Interviewer: We begin with two sequences.

The target, the bacterial addiction module toxin RelE: MENVYKVELTRKARRNLNKIPQRITDNFWIWVEDVEMSGVRVARKTKSYHDEPLQGKRFGQRSIRLNQSYRAFYREKNNGVVELIEVLEINKHDY

The starting nanobody, numbered sequentially along its chain: DVQLQASGGGSVQAGGSLRLSCVASQNAKISSVSGWYRQVPGSQRERVALISIVTTSYAGSVEGRFTISRDNAKNSIYLQMNNLKPEDSAVYYCRALLSEFYWGQGTQVTVSS

Predicted structure:
Amino acid sequence: MENVYKVELTRKARRNLNKIPQRITDNFWIWVEDVEMSGVRVARKTKSYHDEPLQGKRFGQRSIRLNQSYRAFYREKNNGVVELIEVLEINKHDY
Amino acid sequence: DVQLQASGGGSVQAGGSLRLSCVASQNAKISSVSGWYRQVPGSQRERVALISIVTTSYAGSVEGRFTISRDNAKNSIYLQMNNLKPEDSAVYYCRALLSEFYWGQGTQVTVSS
């Protein structure tokens, strides 16, 4: 599929980021910058992001790993935009 | 209005040095991901250096010669460019994360042999 360079954040994603320590949000913004410069399909090849498709309730979404505990959730929209849906801390109980 | 002002470009002979500066307006604070980029006519803008609170990174072509730094008190980022080569000639742009990413105006760097 086509490479996508444009990133948009939902209001929820922006609120999430305001509550998260800066060292973690810096990793998020570096990923955004990688997408805007090289495209999401190229950014997926960076192993440290652990970009993977999701199943179940999040079918059609993908996640990236910001550190051991934090994930950013996104989808590609049909209008050629990567939409950042939310950024969450994942704990073991959510499995 | 949020503005980034880049300066420090100019003409220099090969082997010389220049220091680029980028300052944000006082209503906006550079406190996160920032970088320097360059563009020659007819080509895409390329990332030269990136800085965050924990790391720096460089394009392979400038590693060991260029150093990005940040001075939070002056709300500024810098690019120290040493051992300049003719292929470093380009318009240089800063980019900084404030509420969102903003571009500064370009500053021309010309390196003559």
């Amino acid at each position: 599929m086509e490479n996508v360079y444009k990133v948009e954040l939902t209001r929820k994603a922006r609120r999430n980021l305001n509550k998260i320590p800066q060292r973690i949000t810096d990793n998020f913004w570096i990923w955004v910058e990688d997408v805007e410069m090289s495209g999401v399909r190229v950014a997926r090849k960076t192993k440290s992001y652990h970009d993977e498709p999701l199943q179940g309730k999040r079918f059609g979404q993908r996640s990236i790993r910001l550190n051991q505990s934090y994930r950013a959730f996104y989808r590609e929209k049909n209008n050629g935009v990567v939409e950042l849906i939310e950024v969450l801390e994942i704990n073991k109980h959510d499995y | 209005d949020v503005q980034l002002q880049a300066s420090g470009g100019g003409s220099v002979q090969a082997g010389g040095s220049l220091r680029l500066s980028c300052v944000a307006s006082q209503n906006a604070k550079i406190s996160s991901v920032s970088g320097w980029y360059r563009q020659v006519p007819g080509s895409q803008r390329e990332r030269v250096a990136l800085i965050s609170i924990v790391t720096t990174s460089y394009a392979g072509s400038v590693e060991g010669r260029f150093t990005i730094s940040r001075d939070n008190a002056k709300n500024s980022i810098y690019l120290q460019m040493n051992n300049l080569k003719p292929e470093d000639s380009a318009v240089y742009y800063c980019r900084a994360l404030l509420s969102e990413f903003y571009w500064g105006q370009g500053t021309q760097v010309t390196v003559s042999s």

Where do they meet?

Designer: On a helical face of RelE, where acidic D26, E33, D34 and E36 surround hydrophobic W29, I30 and M37. The binder's V33, L97 and F101 touch the target's W29, its R47 and R95 form salt bridges, and its S32 hydrogen-bonds to the target's D26. Every structure here, and every verdict on binding, is computed rather than measured.

Interviewer: Is V54A/E100R likely to harm binding?

Designer: No, it is likely beneficial, and becomes the running best. Neither position, 54 in CDR2 or 100 in CDR3, keeps a steady target contact before or after. Replacing a negative charge with a positive one may suit this acidic face, but the swaps aren't tested separately.

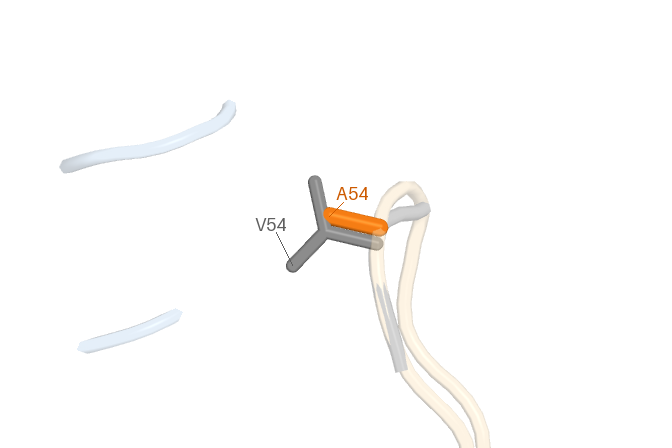
V54A, with no target residue near enough to draw; close-ups show old side chains gray, new ones orange and target residues blue. These views use one predicted model apiece and draw its polar contacts as dashes; only those that persist from model to model count as bonds in the text.

Interviewer: Does the S32D/S52R/R95W mutant hold the target more tightly?

Designer: Seemingly not; its predicted grip loosens greatly, and the model cannot place it reliably. The binder's S32, in CDR1, hydrogen-bonds to the target's Q22 and D26, and S52, in CDR2, rests against D26. An aspartate could repel D26 and an arginine could crowd it, while tryptophan cannot reproduce R95's salt bridges to the target's E33 and E36.

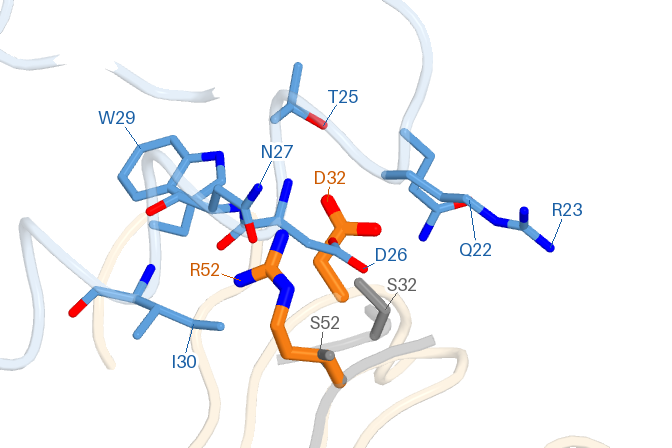
S52R and S32D overlaid on the earlier pose, near target Q22, D26, W29 and I30.

Interviewer: Tell me whether R95K affects binding.

Designer: It seems to: predicted binding improves, and we keep the swap. This CDR3 lysine preserves both salt bridges and also lies against the target's E33. Elsewhere, the binder's L50 reaches E33, and S99 gains a backbone hydrogen bond to the target's R14. The slimmer side chain may let the surfaces settle together without sacrificing charge.

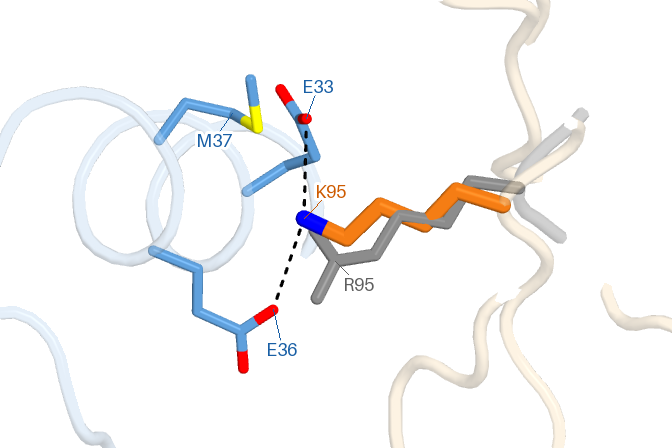
R95K beside target E33, E36 and M37.

Interviewer: Claim: L50I/S52A binds better than the running best. Agree or disagree?

Designer: Disagree; it is predicted to bind worse. In CDR2, leucine 50 touches the target's I30 and E33, whereas isoleucine, which branches nearer the backbone, reaches only E33. Alanine 52 still meets the target's D26. The lost hydrophobic contact may matter, but either swap could be responsible.

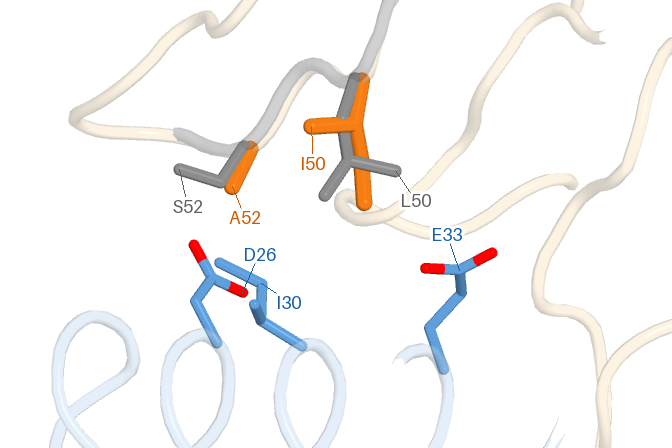
L50I and S52A with target D26, I30 and E33.

Interviewer: Should I expect S52G/I53T/F101Y to leave binding intact, or change it?

Designer: Expect a large change for the worse. Glycine 52 only grazes the target's D26, while threonine 53 keeps the isoleucine's contacts. In CDR3, F101 lies across the target's W29, V32, E33 and E36; tyrosine retains V32 and E36, and hydrogen-bonds to W29's backbone. The binder's L50 loses both contacts, and S32 its bond to the target's Q22. New backbone bonds from binder residues 54 and 55 to D26 apparently don't compensate.

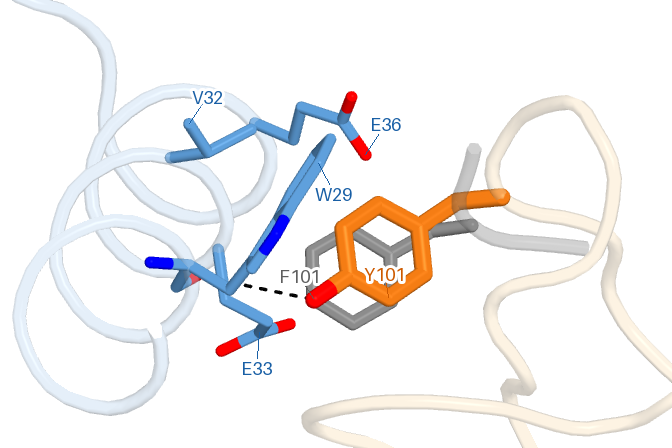
F101Y among target W29, V32, E33 and E36.

Interviewer: Is S52A/I53G/K95R likely to be harmful?

Designer: Yes, likely very harmful. Alanine 52 adds contact with the target's I30, but glycine 53 gives up Q22, keeping only a backbone bond to D26. Arginine 95 retains the salt bridges without lysine's close fit against E33. The binder's V33 and L50 also lose contacts. Undoing the helpful lysine swap plausibly contributes.

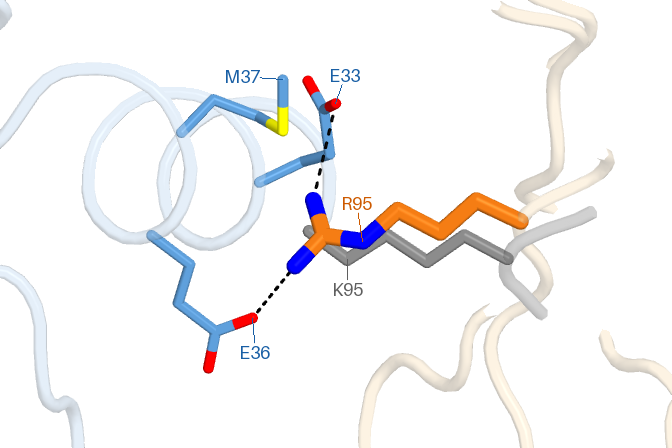
K95R next to target E33, E36 and M37.

Interviewer: Does L50I/I53G hold on more tightly?

Designer: Seemingly not; the modelled grip is far looser, with no trustworthy binding arrangement. In the running best, L50 touches the target's I30 and E33, and I53 touches Q22. Reshaping one side chain and removing the other may leave CDR2 poorly supported in this sequence.

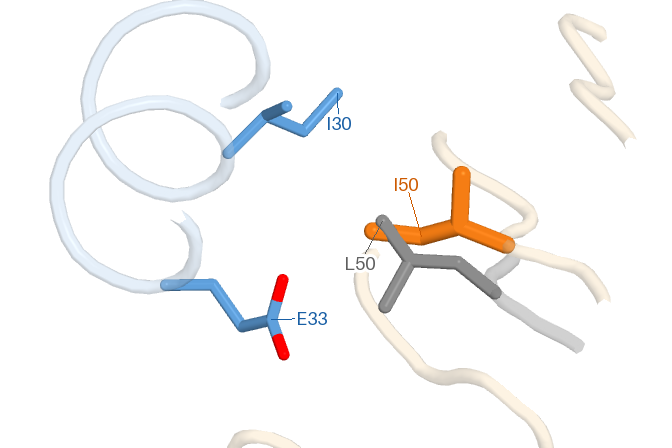
L50I near target I30 and E33.

Interviewer: Tell me whether S32Q/F101V affects binding.

Designer: It seems to: predicted binding weakens sharply, and the mutant's placement is uncertain. Glutamine may be too long to copy serine's hydrogen bonds to the target's Q22 and D26. Valine probably cannot cover the patch around the target's W29 that the phenylalanine ring spans.

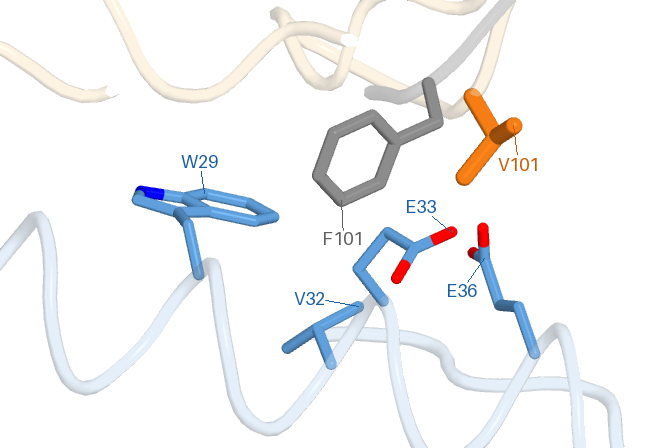
F101V superimposed on the earlier pose, with target W29, V32, E33 and E36.

Interviewer: Claim: K95R/S99T/F101V is a better binder than the running best. Do you agree?

Designer: No; it is predicted to be far worse, and no dependable complex emerges. Position 99 bonds to the target's R14 through the backbone, which threonine could in principle preserve. I suspect the smaller side chain at 101 and the return to arginine at 95, though three simultaneous CDR3 swaps obscure the cause.

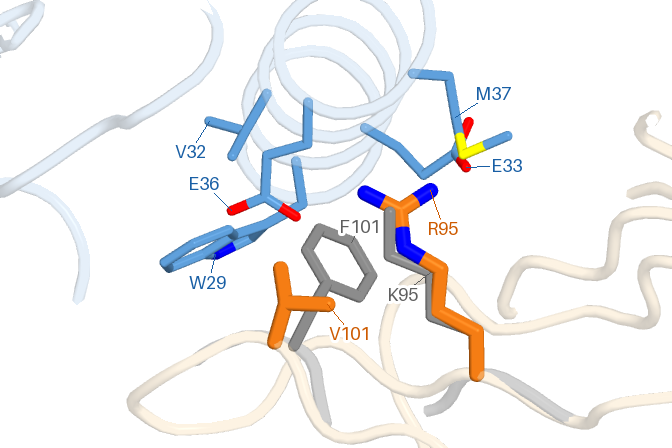
K95R and F101V laid onto the earlier pose, near target W29, E33 and E36.

Interviewer: Should I expect S52A alone to leave binding intact?

Designer: Expect it to change for the worse. Alanine touches the target's D26 as serine does, but the binder's L50 slips away from E33. Removing the hydroxyl may subtly shift CDR2 in this sequence.

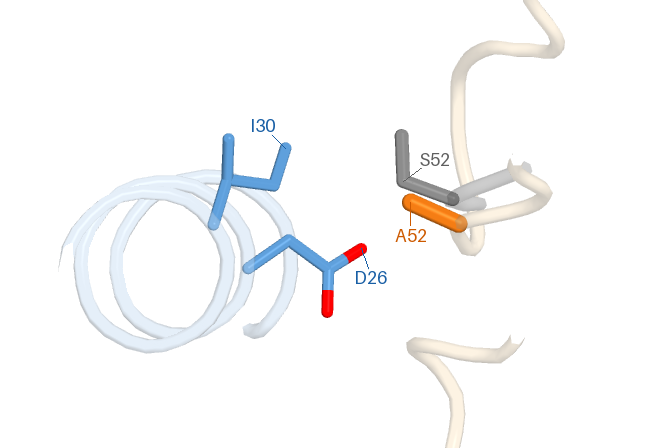
S52A beside target D26 and I30.

Interviewer: Is L50Y/S99Q/F101N likely to hurt binding?

Designer: Yes, likely severely; the model finds no convincing way to seat it. Tyrosine may crowd the space leucine fills by the target's I30 and E33, and small, polar asparagine is a poor substitute for a ring against W29. Whether glutamine 99 preserves the backbone bond to the target's R14 is unknown.

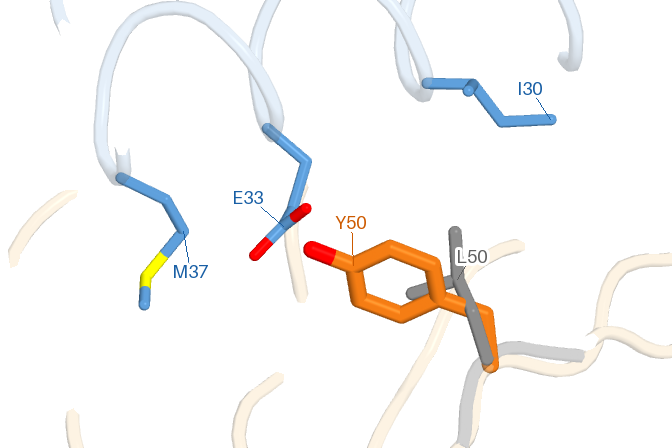
L50Y placed on the earlier pose, with target I30, E33 and M37.

Interviewer: Does S52A/L98I/S99D grip the target more tightly?

Designer: Seemingly yes, by prediction, and it becomes the running best. The contacts explain little: alanine 52 still meets the target's D26, CDR3 position 98 still has no steady partner, and aspartate 99 keeps the backbone bond to the target's R14. Its negative charge may favor that arginine, although no salt bridge appears. Since S52A alone scores worse, the CDR3 swaps probably supply the benefit or change how alanine is accommodated.

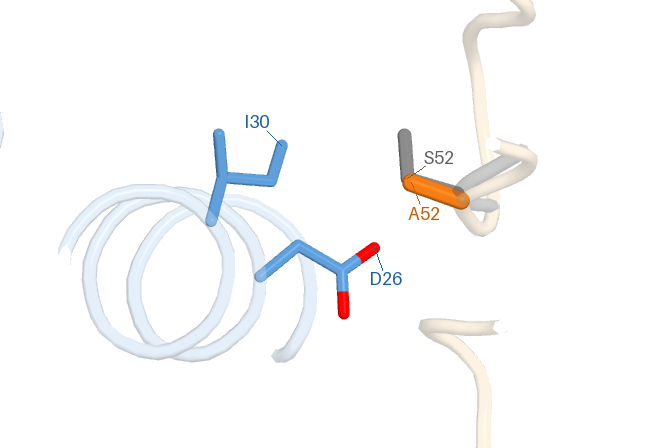
S52A with target D26 and I30.

Interviewer: Tell me whether S31K/L50I/I53G affects binding.

Designer: It seems to: computed binding improves, and all three swaps carry forward. Yet contacts shrink. Isoleucine 50 leaves the target's I30 and only brushes E33, and glycine 53 retains just a faint touch on D26. The binder's S32 loses its hydrogen bond to Q22, and K95 lets go of E33. Lysine 31, in CDR1, has no steady partner, though it may attract the acidic surface from a distance. L50I/I53G fares badly in the earlier sequence, so the accompanying residues evidently matter.

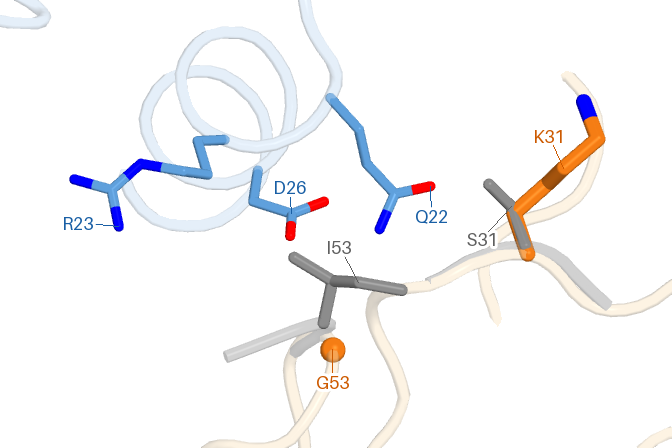
I53G and S31K near target Q22, R23 and D26.

Interviewer: Claim: L97W/R100F binds better than the running best. Agree or disagree?

Designer: Disagree; it is predicted to bind far worse, without a credible docked structure. In CDR3, L97 sits against the target's W29, while R100 only skims R14 and W29. Two large rings may overcrowd the loop, and a positive charge is lost too.

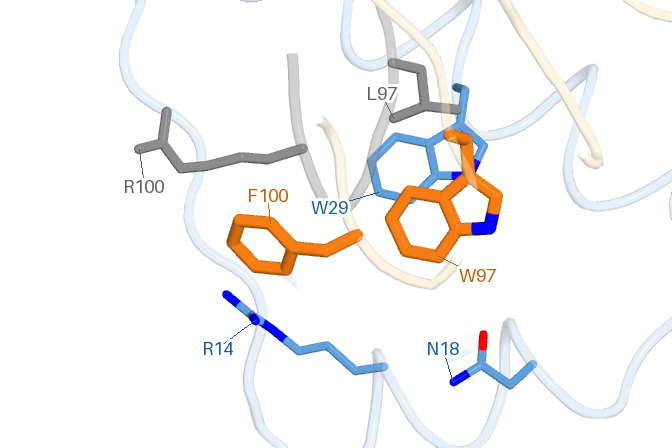
L97W and R100F around target R14, N18 and W29.

Interviewer: Should I expect S32R/G53S/L97W to preserve binding, or change it?

Designer: Expect a change, much for the worse. Arginine 32 abandons the target's Q22 and D26 for W29. Tryptophan 97 still touches W29, but the binder's F101 no longer does, V33 leaves D26, and D99 loses its bond to R14. Serine 53 hydrogen-bonds to the target's Q22 and D26, and binder residues 54 and 55 also bond to D26. Those additions apparently cannot offset the rearrangement around W29.

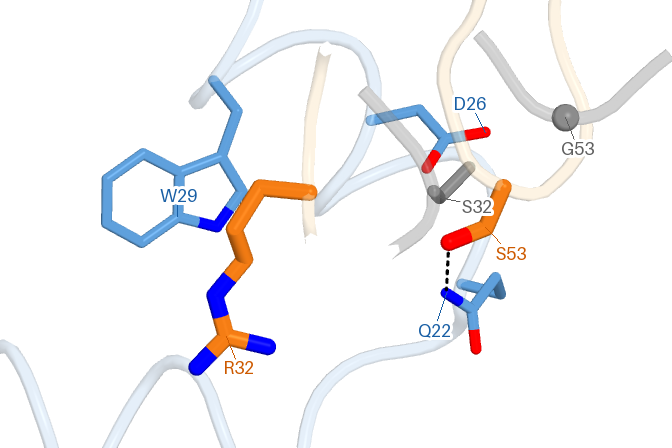
G53S and S32R with target Q22, D26 and W29.

Interviewer: Is L97Y likely to be harmful?

Designer: Yes, likely very harmful. Tyrosine keeps leucine's contact with the target's W29, but the binder's D99 loses R14 and V33 shifts from D26 to I30. K95 regains its salt bridge to the target's E33, to no avail. With tryptophan also appearing in poor mutants, I infer that an aromatic ring is too bulky here.

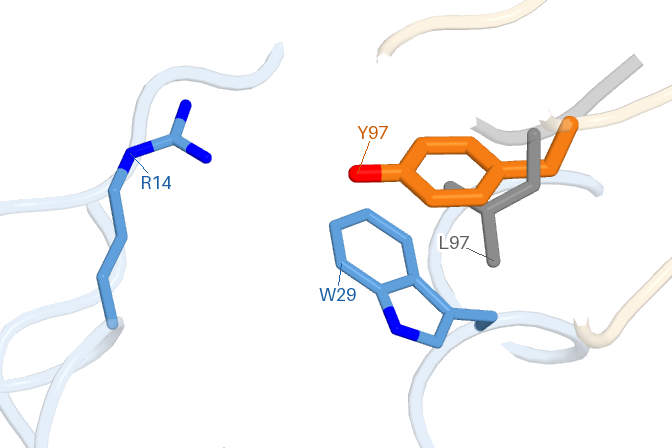
L97Y beside target R14 and W29.

Interviewer: Does S32G hold the target more tightly?

Designer: Seemingly not; its predicted grip loosens greatly. Serine touches the target's Q22 and hydrogen-bonds to D26, whereas glycine hardly reaches either, and may make CDR1 floppier. The binder's K95 again recovers its bridge to E33 without rescuing the mutant. A short side chain with a hydroxyl seems to suit this spot.

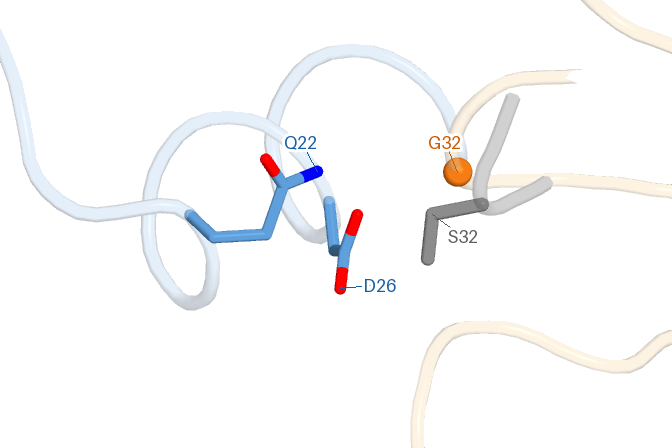
S32G near target Q22 and D26.

Interviewer: Which design comes out best overall?

Designer: The one carrying S31K/L50I/S52A/I53G/V54A/R95K/L98I/S99D/E100R. It is predicted to bind far better than the start, with a confidently modelled interface.

Its sequence: DVQLQASGGGSVQAGGSLRLSCVASQNAKIKSVSGWYRQVPGSQRERVAIIAGATTSYAGSVEGRFTISRDNAKNSIYLQMNNLKPEDSAVYYCKALIDRFYWGQGTQVTVSS

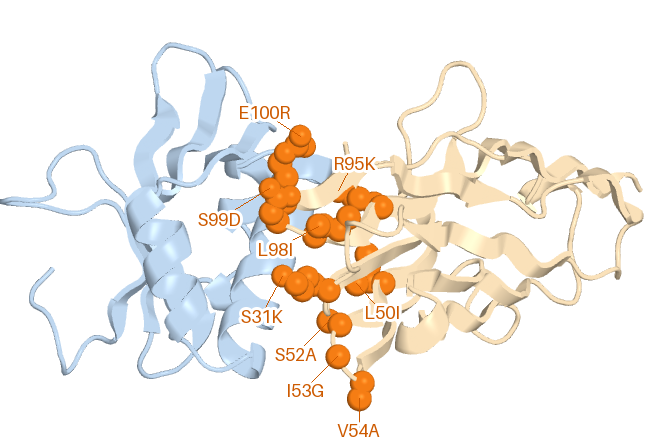
The final complex, target pale blue and binder pale orange, with side chains that differ from the start as orange spheres.

Interviewer: What does this target want from a binder?

Designer: The predictions favor hydrophobic cover for the target's W29, from the binder's V33, L97 and F101, and a serine at 32 that hydrogen-bonds to D26. They favor positive partners for the acidic residues: framework R47 for the target's E33 and D34, and lysine rather than arginine at 95 for E36. The binder's Y37 hydrogen-bonds to E33 and joins W103 against the target's M37, while the backbone at 99 holds R14. Binder positions 33, 37, 47 and 103 are never varied, so their case rests on contacts alone.

The predictions argue against aromatic bulk at 97 and against losing serine 32. Every mutant replacing F101 also fares badly, though always alongside other swaps. At binder positions 50, 52 and 53, a swap's predicted value depends on the rest of the sequence, and extra contacts alone do not promise a better design.